# Substitutions in a nanobody against TatB

The surface covered by this nanobody was formed by two helical stretches and an adjoining loop of the bacterial preprotein translocase subunit TatB. It combined nonpolar side chains with polar and positively charged ones.

Target sequence, possibly a single domain of the protein: MDSSVVDTRGLSCPQPVIKTINEIKKGEKKEITVLVDSDTARENISRALDAQGWKVLDVQPEDSGYKIKIGKK

Starting nanobody: QVQLVESGGGLVQAGGSLRLSCAASGSISSIDFEGWYRQAPGKERELVAAIPVASGKTYYADSVKGRFTISRDNAKNTVYLQMNSLKPEDTAVYYCAAFSLRYAELYWGQGTQVTVSS

The two are predicted to dock like this:
Amino acid sequence: MDSSVVDTRGLSCPQPVIKTINEIKKGEKKEITVLVDSDTARENISRALDAQGWKVLDVQPEDSGYKIKIGKK
Amino acid sequence: QVQLVESGGGLVQAGGSLRLSCAASGSISSIDFEGWYRQAPGKERELVAAIPVASGKTYYADSVKGRFTISRDNAKNTVYLQMNSLKPEDTAVYYCAAFSLRYAELYWGQGTQVTVSS
């Protein structure tokens, strides 16, 4: 499997973006799916991706939050 | 490029109070979040409190809500953690942290010991 899932639901700001960036920096996957439960977490993650050479590939609503697919540019 | 210096830790009796300070210097204009983490012996480092620099909306771990208050003095580039009603389970090394969205970087201070005796 070339992808992984990072579940950040229930985590306080700014932990969702930090956890996502930590997974990217492991350098093990080319695509990551991130679960968030707030617009703020989605926004923070999107803002932090550029420094890592990553981008948002897809966003799908899921329950009260989002399932965000991210990957390398 | 960002330096964080903590102060204010020490030994205090249960029920007492301490105020931690964290002075930031260097390339601080890129910092989006500041906060405090703690690590008790044998446990993982955990978020205690965070404050976004722009909005000032505070976030707290459930275990400290109502007892701890994070605040920021923008003129001094200093973040504080006021810890009231301290309990022995609050005993830990407390770390100041800062995070830049722009650079996707998490910066840490060296830590300050807080010990709460019964």
């Amino acid at each position: 499997m070339d992808s992984s899932v990072v579940d950040t639901r229930g985590l306080s700001c700014p932990q969702p973006v930090i956890k996502t960036i930590n997974e990217i920096k492991k350098g093990e996957k080319k695509e990551i799916t991130v679960l968030v439960d707030s617009d703020t977490a989605r926004e923070n993650i999107s803002r932090a991706l550029d420094a890592q050479g990553w981008k948002v590939l897809d966003v799908q609503p899921e329950d009260s939050g989002y399932k965000i697919k991210i990957g390398k540019k | 490029q960002v330096q964080l210096v903590e102060s204010g830790g020490g030994l205090v009796q249960a029920g007492g109070s301490l105020r931690l300070s964290c002075a930031a210097s260097g390339s601080i204009s890129s910092i989006d979040f500041e906060g405090w983490y703690r690590q008790a012996p044998g446990k993982e480092r955990e978020l205690v409190a965070a404050i976004p620099v722009a909005s000032g909306k505070t976030y707290y771990a459930d275990s400290v809500k109502g007892r701890f208050t994070i605040s920021r003095d923008n003129a001094k580039n200093t973040v504080y953690l006021q810890m009231n009603s301290l309990k022995p389970e609050d005993t830990a090394v407390y770390y100041c942290a800062a995070f830049s969205l722009r650079y996707a970087e998490l910066y840490w201070g060296q830590g300050t010991q807080v010990t709460v005796s019964s």

All structures and changes in binding described here came from computation, not experiment. Residues are numbered sequentially along each chain, not by an antibody scheme. At each step a script made one substitution in the current lead, the best design up to that point.

## 1. Y103L

The binder's Tyr103, in CDR3, only grazed the target's Ala51 and Gln52. Applied to the starting design, Y103L yielded a binder predicted to be about equivalent, so the lead was unchanged. Leucine brushed Ala51, while the nanobody's framework Tyr37 gained packing and a hydrogen bond with the target's Gln15. The ring at 103 probably contributed little.

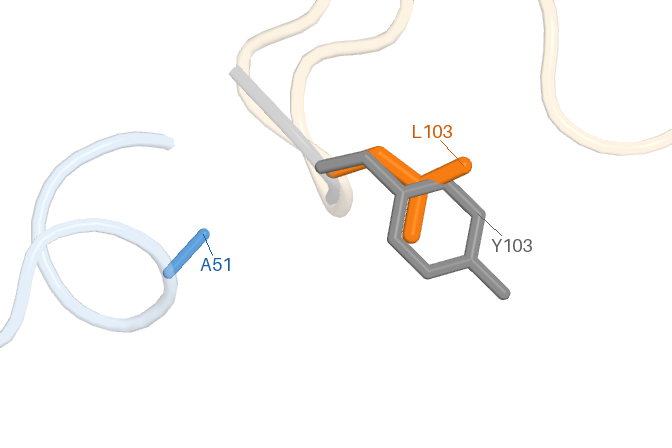
Y103L beside Ala51, with the old side chain in gray, the new one in orange and the target in blue. The close-ups each come from a single predicted structure, whose polar contacts are dashed; the text follows the consensus of the predictions, so the two can differ.

## 2. A104W

Ala104, in CDR3, lay against the target's Ile21 and Gln52, and its backbone hydrogen-bonded to Lys25. When A104W was introduced, the predicted verdict for binding was severe impairment. The variant could not be placed reliably on the target. A bulky indole probably had no room where a methyl group had fitted.

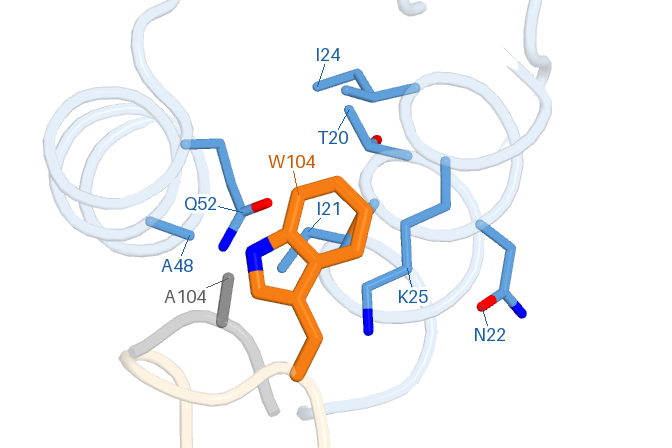
A104W among target residues including Ile21, Lys25, Ala48 and Gln52.

## 3. F99L

Phe99, also in CDR3, rested on the target's Val17 and Ile18. When F99L was tested, it came out ahead in predicted binding and became the current lead. Leucine kept Ile18 and exchanged Val17 for Pro14, and the binder's Tyr37 gained a hydrogen bond to Gln15. A smaller, flexible hydrocarbon may have suited this nonpolar patch better than a flat ring.

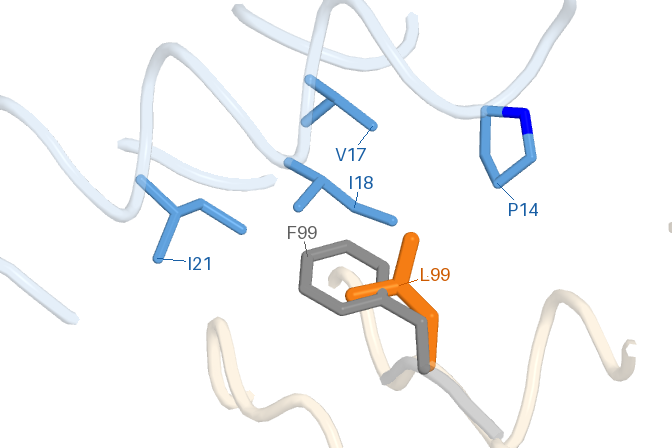
F99L with the target's Pro14, Val17, Ile18 and Ile21.

## 4. L101F

Leu101, in CDR3, sat between the target's helices, touching Val17, Asn44 and Arg47. L101F yielded a much looser binder in the prediction and was dropped. Phenylalanine retained Val17 and Arg47, traded Asn44 for Ala48, and made a backbone hydrogen bond to Gln52. However, the binder's Asp32 lost its salt bridge to Arg47, suggesting that the ring fitted only by disturbing its surroundings.

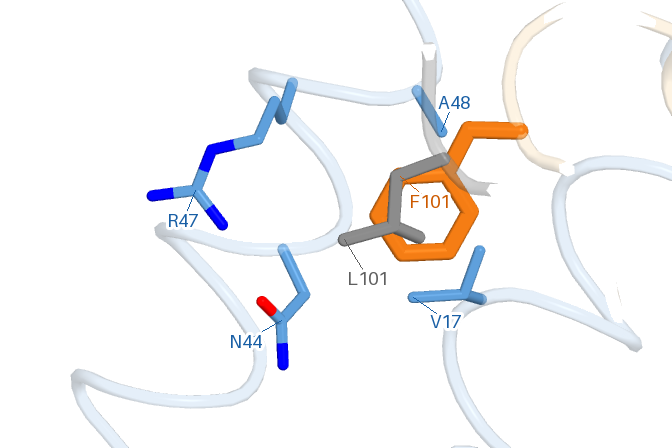
L101F with the target's Val17, Asn44, Arg47 and Ala48.

## 5. A104D

A104D put a carboxylate in place of the binder's methyl group next to the target's Ile21 and Gln52. The computed verdict was a large impairment, and alanine stayed. No dependable complex emerged. Although the target's Lys25 was nearby, aspartate probably crowded the site and would have had to shed water against nonpolar Ile21.

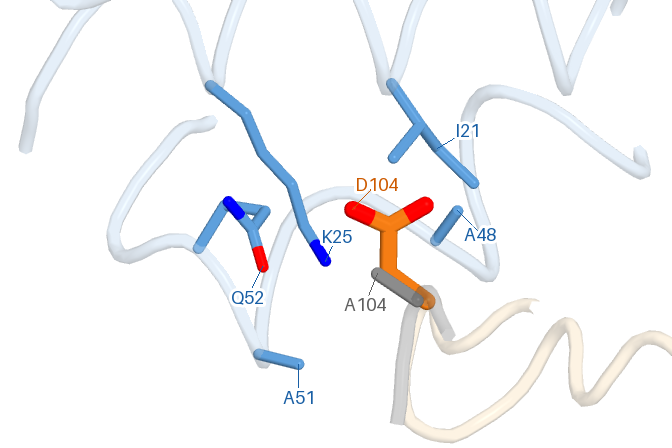
A104D laid onto the lead's pose, near the target's Ile21, Lys25 and Gln52.

## 6. Y59F

Tyr59, in CDR2, leaned on Cys13 in the target's loop. Y59F, which removed only the hydroxyl, came out behind the current lead in the prediction. The ring now met Ser12 instead, and the binder's Tyr37 lost its hydrogen bond to Gln15. The hydroxyl may have helped position the ring, though no hydrogen bond from it to the target had been seen.

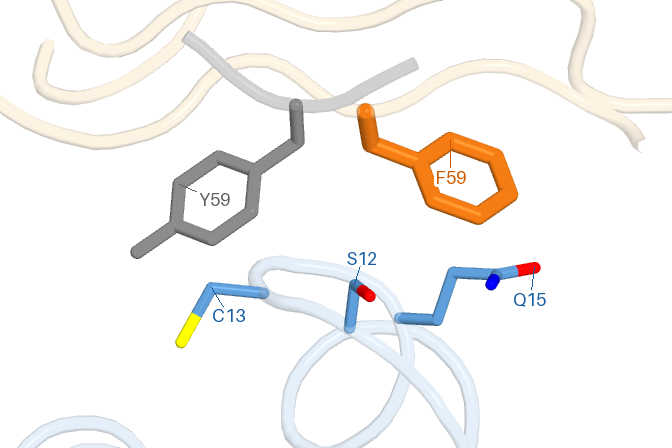
Y59F with the target's Ser12, Cys13 and Gln15.

## 7. L101Q

L101Q replaced the binder's leucine against the target's Val17, Asn44 and Arg47 with a polar residue of similar size. It yielded a far weaker predicted binder, with no trustworthy placement on the target. An amide is costly to bury unless its hydrogen bonds are satisfied, so the site probably needed hydrocarbon despite its polar neighbors.

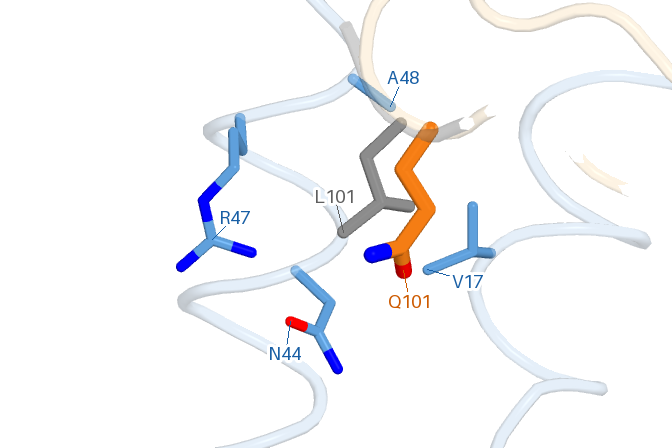
L101Q with the target's Val17, Asn44, Arg47 and Ala48.

## 8. L101I

L101I moved the branch point of that same leucine, which touched the target's Val17, Asn44 and Arg47. The predicted verdict was essentially no change, and the lead kept leucine. Isoleucine held Asn44 and Arg47 and reached Ala48 instead of Val17. Elsewhere, the binder's Ala50 met the target's Pro14, while Tyr37 lost its hydrogen bond to Gln15 and Tyr59 left Cys13. Matching leucine's volume and nonpolar character apparently allowed a comparable fit.

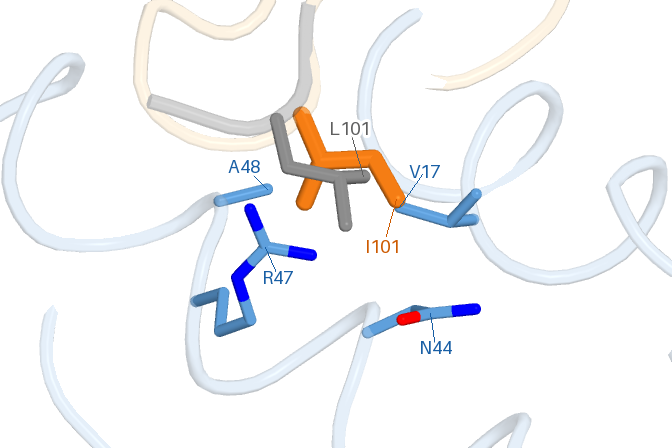
L101I with the target's Val17, Asn44, Arg47 and Ala48.

## 9. D32N

Asp32, in CDR1, formed a salt bridge with the target's Arg47. D32N came out behind the current lead in computed binding. Asparagine made no lasting contact with the target. Because the two side chains are nearly the same shape, the missing negative charge was the likely cause.

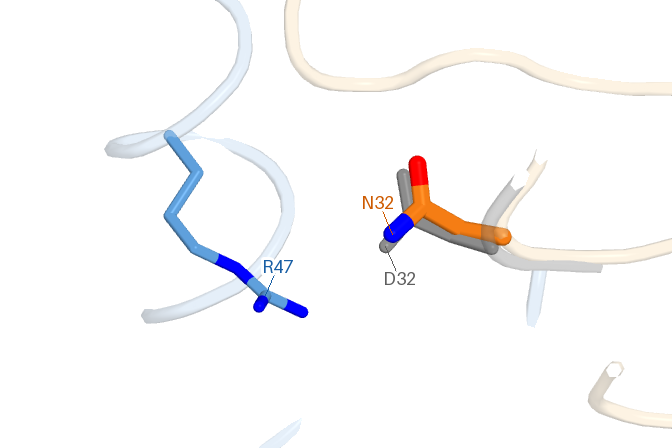
D32N near the target's Arg47.

## 10. A104V

A104V added two methyl groups to the binder's alanine beside the target's Ile21 and Gln52. It yielded a binder predicted to be much looser, and its position on the target was uncertain. Aromatic, acidic and modestly larger aliphatic residues had now all fared badly here, which pointed to lack of space as the shared problem.

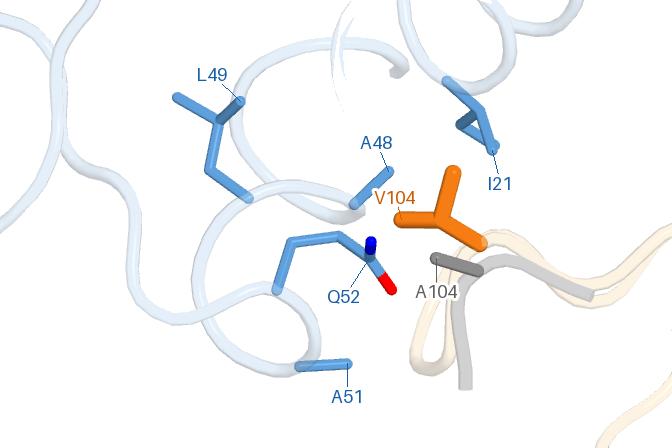
A104V laid onto the lead's pose, near the target's Ile21, Ala48, Ala51 and Gln52.

## 11. F33H

Phe33, in CDR1, covered the target's Cys13, Pro14 and Asn44. With F33H introduced, the modelled verdict was impairment, and phenylalanine was retained. Histidine kept only Pro14. Its smaller, more polar ring seemed less able to span the gap between the target's loop and the helix carrying Asn44.

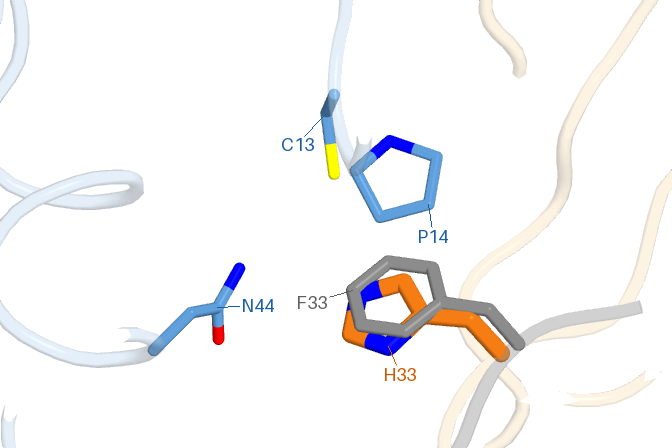
F33H with the target's Cys13, Pro14 and Asn44.

## 12. E105P

Glu105, in CDR3, made a salt bridge with the target's Lys25. E105P came out far behind the current lead in the prediction, and no convincing bound arrangement was found. Proline removed the charge and also restricted the backbone next to the binder's closely fitted Ala104. This substitution alone could not separate the two effects.

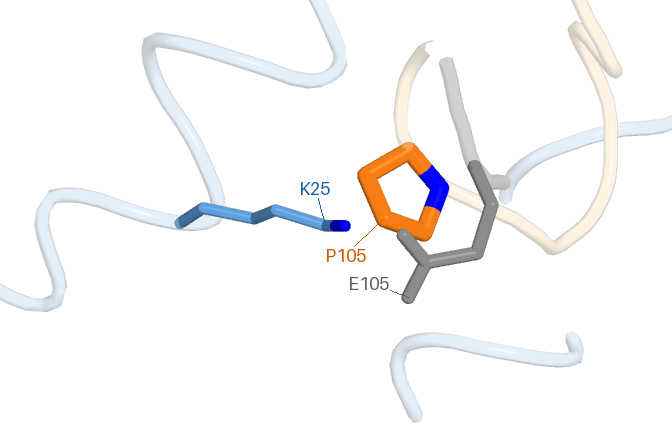
E105P laid onto the lead's pose, near the target's Lys25.

## 13. E105A

E105A trimmed the same glutamate, the partner of the target's Lys25, to a methyl group. It yielded a looser predicted binder, so glutamate stayed. Alanine had no persistent contact with the target. The loss was milder than with proline, suggesting that the salt bridge mattered in itself and that proline had imposed an extra backbone penalty.

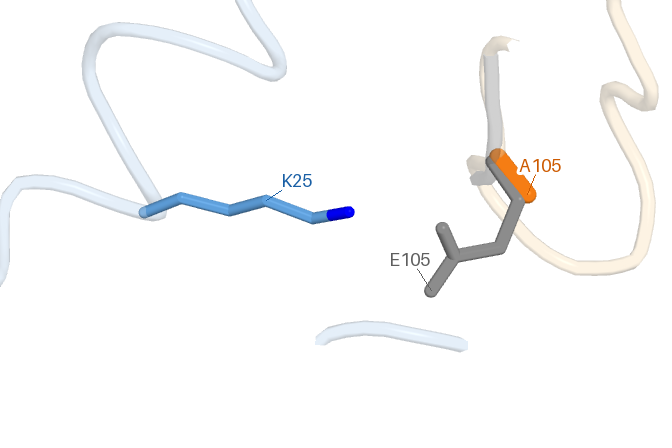
E105A near the target's Lys25.

## 14. L99V

The lead's Leu99 lay against the target's Pro14 and Ile18. When L99V was introduced, the predicted verdict was a large impairment. Valine reached only Ile18. The binder's Tyr37 lost its hydrogen bond to Gln15, while Ala104 picked up the target's Ala48. Smaller was therefore not simply better: leucine seemed to offer the reach that valine lacked without the bulk of phenylalanine.

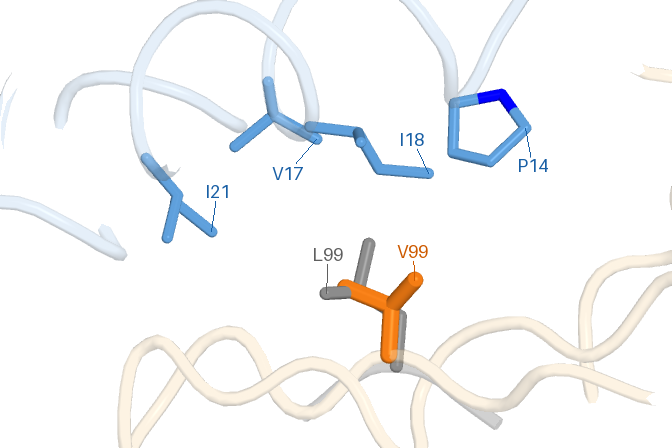
L99V with the target's Pro14, Val17, Ile18 and Ile21.

## 15. F33T

F33T exchanged the binder's ring over the target's Cys13, Pro14 and Asn44 for a short polar side chain. It was predicted to fall far behind the current lead, and the complex could not be modelled with confidence. Phenylalanine ranked above histidine and histidine above threonine, consistent with a need for a broad nonpolar face.

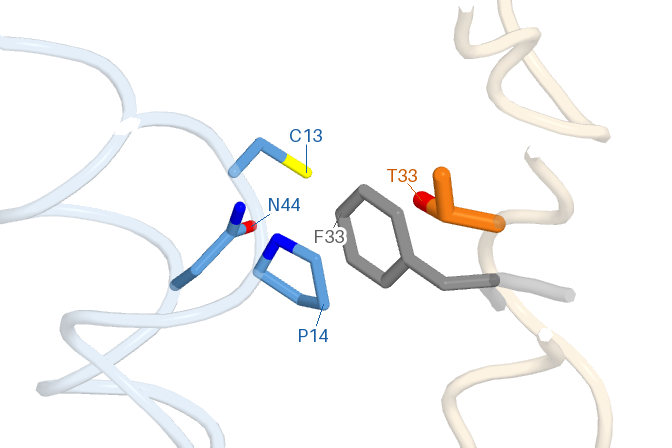
F33T with the target's Cys13, Pro14 and Asn44.

## 16. L101V

L101V shortened the binder's leucine at the target's Val17, Asn44 and Arg47. It yielded a much weaker binder in the prediction. Valine nevertheless kept those contacts and added Ala48, which the binder's Ala104 also reached. Tyr37 lost its hydrogen bond to Gln15 and Tyr59 left Cys13, but both losses had been tolerated with isoleucine. The contacts thus did not explain the drop; valine may have filled the space less completely.

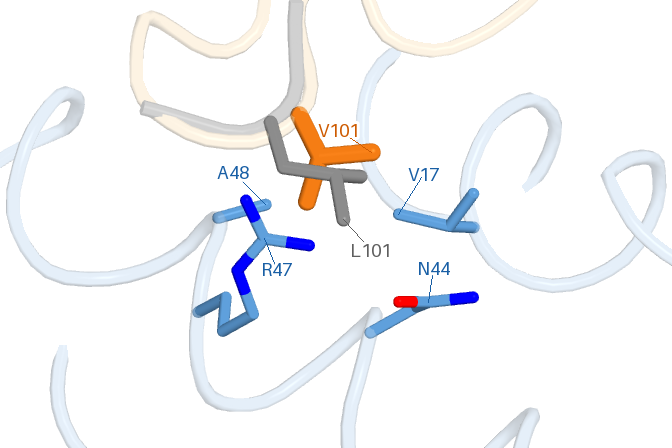
L101V with the target's Val17, Asn44, Arg47 and Ala48.

## 17. Y59K

Y59K replaced the CDR2 ring resting on the target's Cys13 with a flexible, positively charged chain. The computed verdict was severe impairment, and tyrosine remained. Lysine made only glancing contact with Cys13. Since phenylalanine had cost less, an aromatic surface appeared useful here, although lysine's charge may also have hurt.

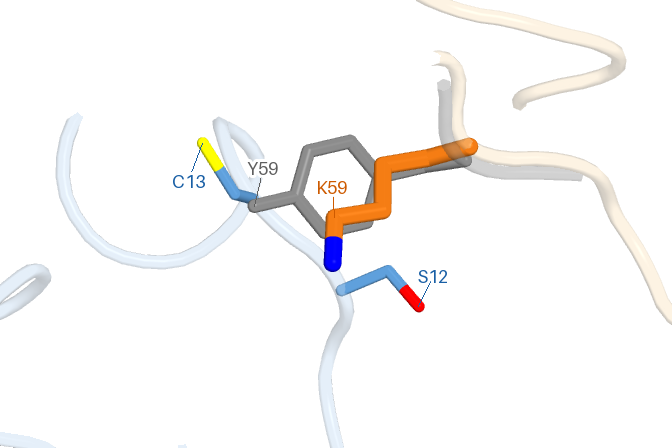
Y59K with the target's Ser12 and Cys13.

## 18. L106K

Leu106, in CDR3, nestled against the target's Ile18. When L106K was tested, it came out far behind the current lead in predicted binding. The variant had no reliable bound position. A charged amine was probably a poor partner for the hydrocarbon of Ile18, which the binder's Leu99 also helped cover.

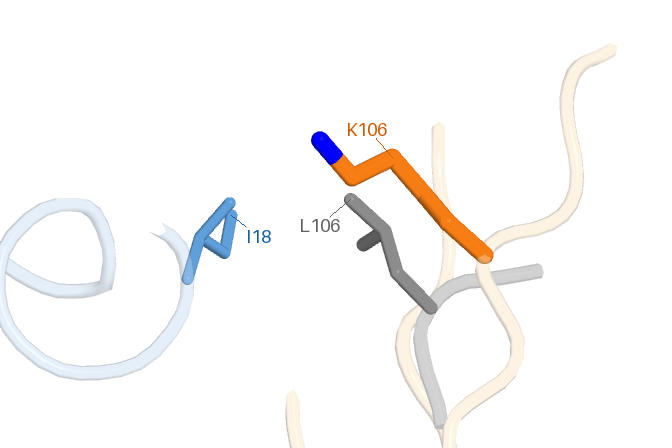
L106K beside the target's Ile18.

## 19. P52D

The binder's Pro52, in CDR2, had no sustained contact with the target. P52D yielded a tighter predicted binder and became the current lead. Aspartate made no sustained contact either, and the binder's Phe33 lost its contact with Cys13, so the contacts did not account for the gain. A change in CDR2 shape or a longer-range attraction to the target's positive charges was possible, but neither was established.

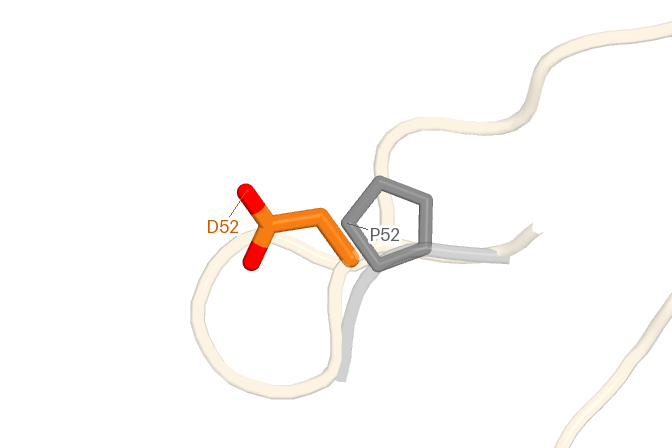
P52D, with no target residue close enough to be drawn.

## What the predictions favored on this target

The best design carried F99L and P52D. It was predicted to bind far better than the starting nanobody, and its interface was modelled with confidence.

Final nanobody: QVQLVESGGGLVQAGGSLRLSCAASGSISSIDFEGWYRQAPGKERELVAAIDVASGKTYYADSVKGRFTISRDNAKNTVYLQMNSLKPEDTAVYYCAALSLRYAELYWGQGTQVTVSS

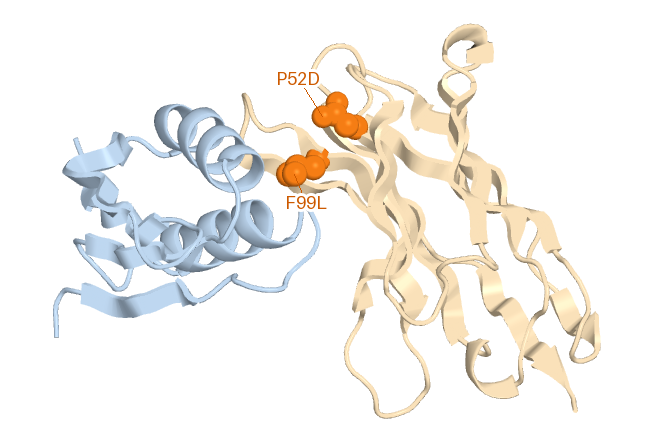
The final complex, with the target in pale blue, the binder in pale orange and the side chains changed by F99L and P52D as orange spheres.

The predictions favored a nonpolar CDR3 core with closely matched side-chain sizes. Leucine did best at binder position 99, against the target's Pro14 and Ile18. Position 101, between the helices near Val17, Asn44 and Arg47, took leucine or isoleucine. Position 104 favored alanine, tucked against Ile21 and Gln52 with its backbone bonded to Lys25, and position 106 favored leucine over lysine beside Ile18.

Around that core, the predictions favored acidic partners for the target's positive charges: Asp32 for Arg47 and Glu105 for Lys25. They also favored the binder's aromatic Phe33 over Pro14 and Asn44, and Tyr59 against Cys13. Framework Tyr37 and Leu47 met the target's Gln15, but neither was varied, and the Tyr37 hydrogen bond could come or go without a change in predicted binding. Binder position 103 tolerated leucine, and aspartate at 52 helped for reasons that remained unclear.

The changes to avoid, by these predictions, were enlarging Ala104, using valine or phenylalanine at 99 or 101, putting polar or charged groups into the nonpolar contacts, and replacing Phe33 or Tyr59 with the alternatives tried. Removing either salt bridge was also disfavored, especially by placing proline at 105.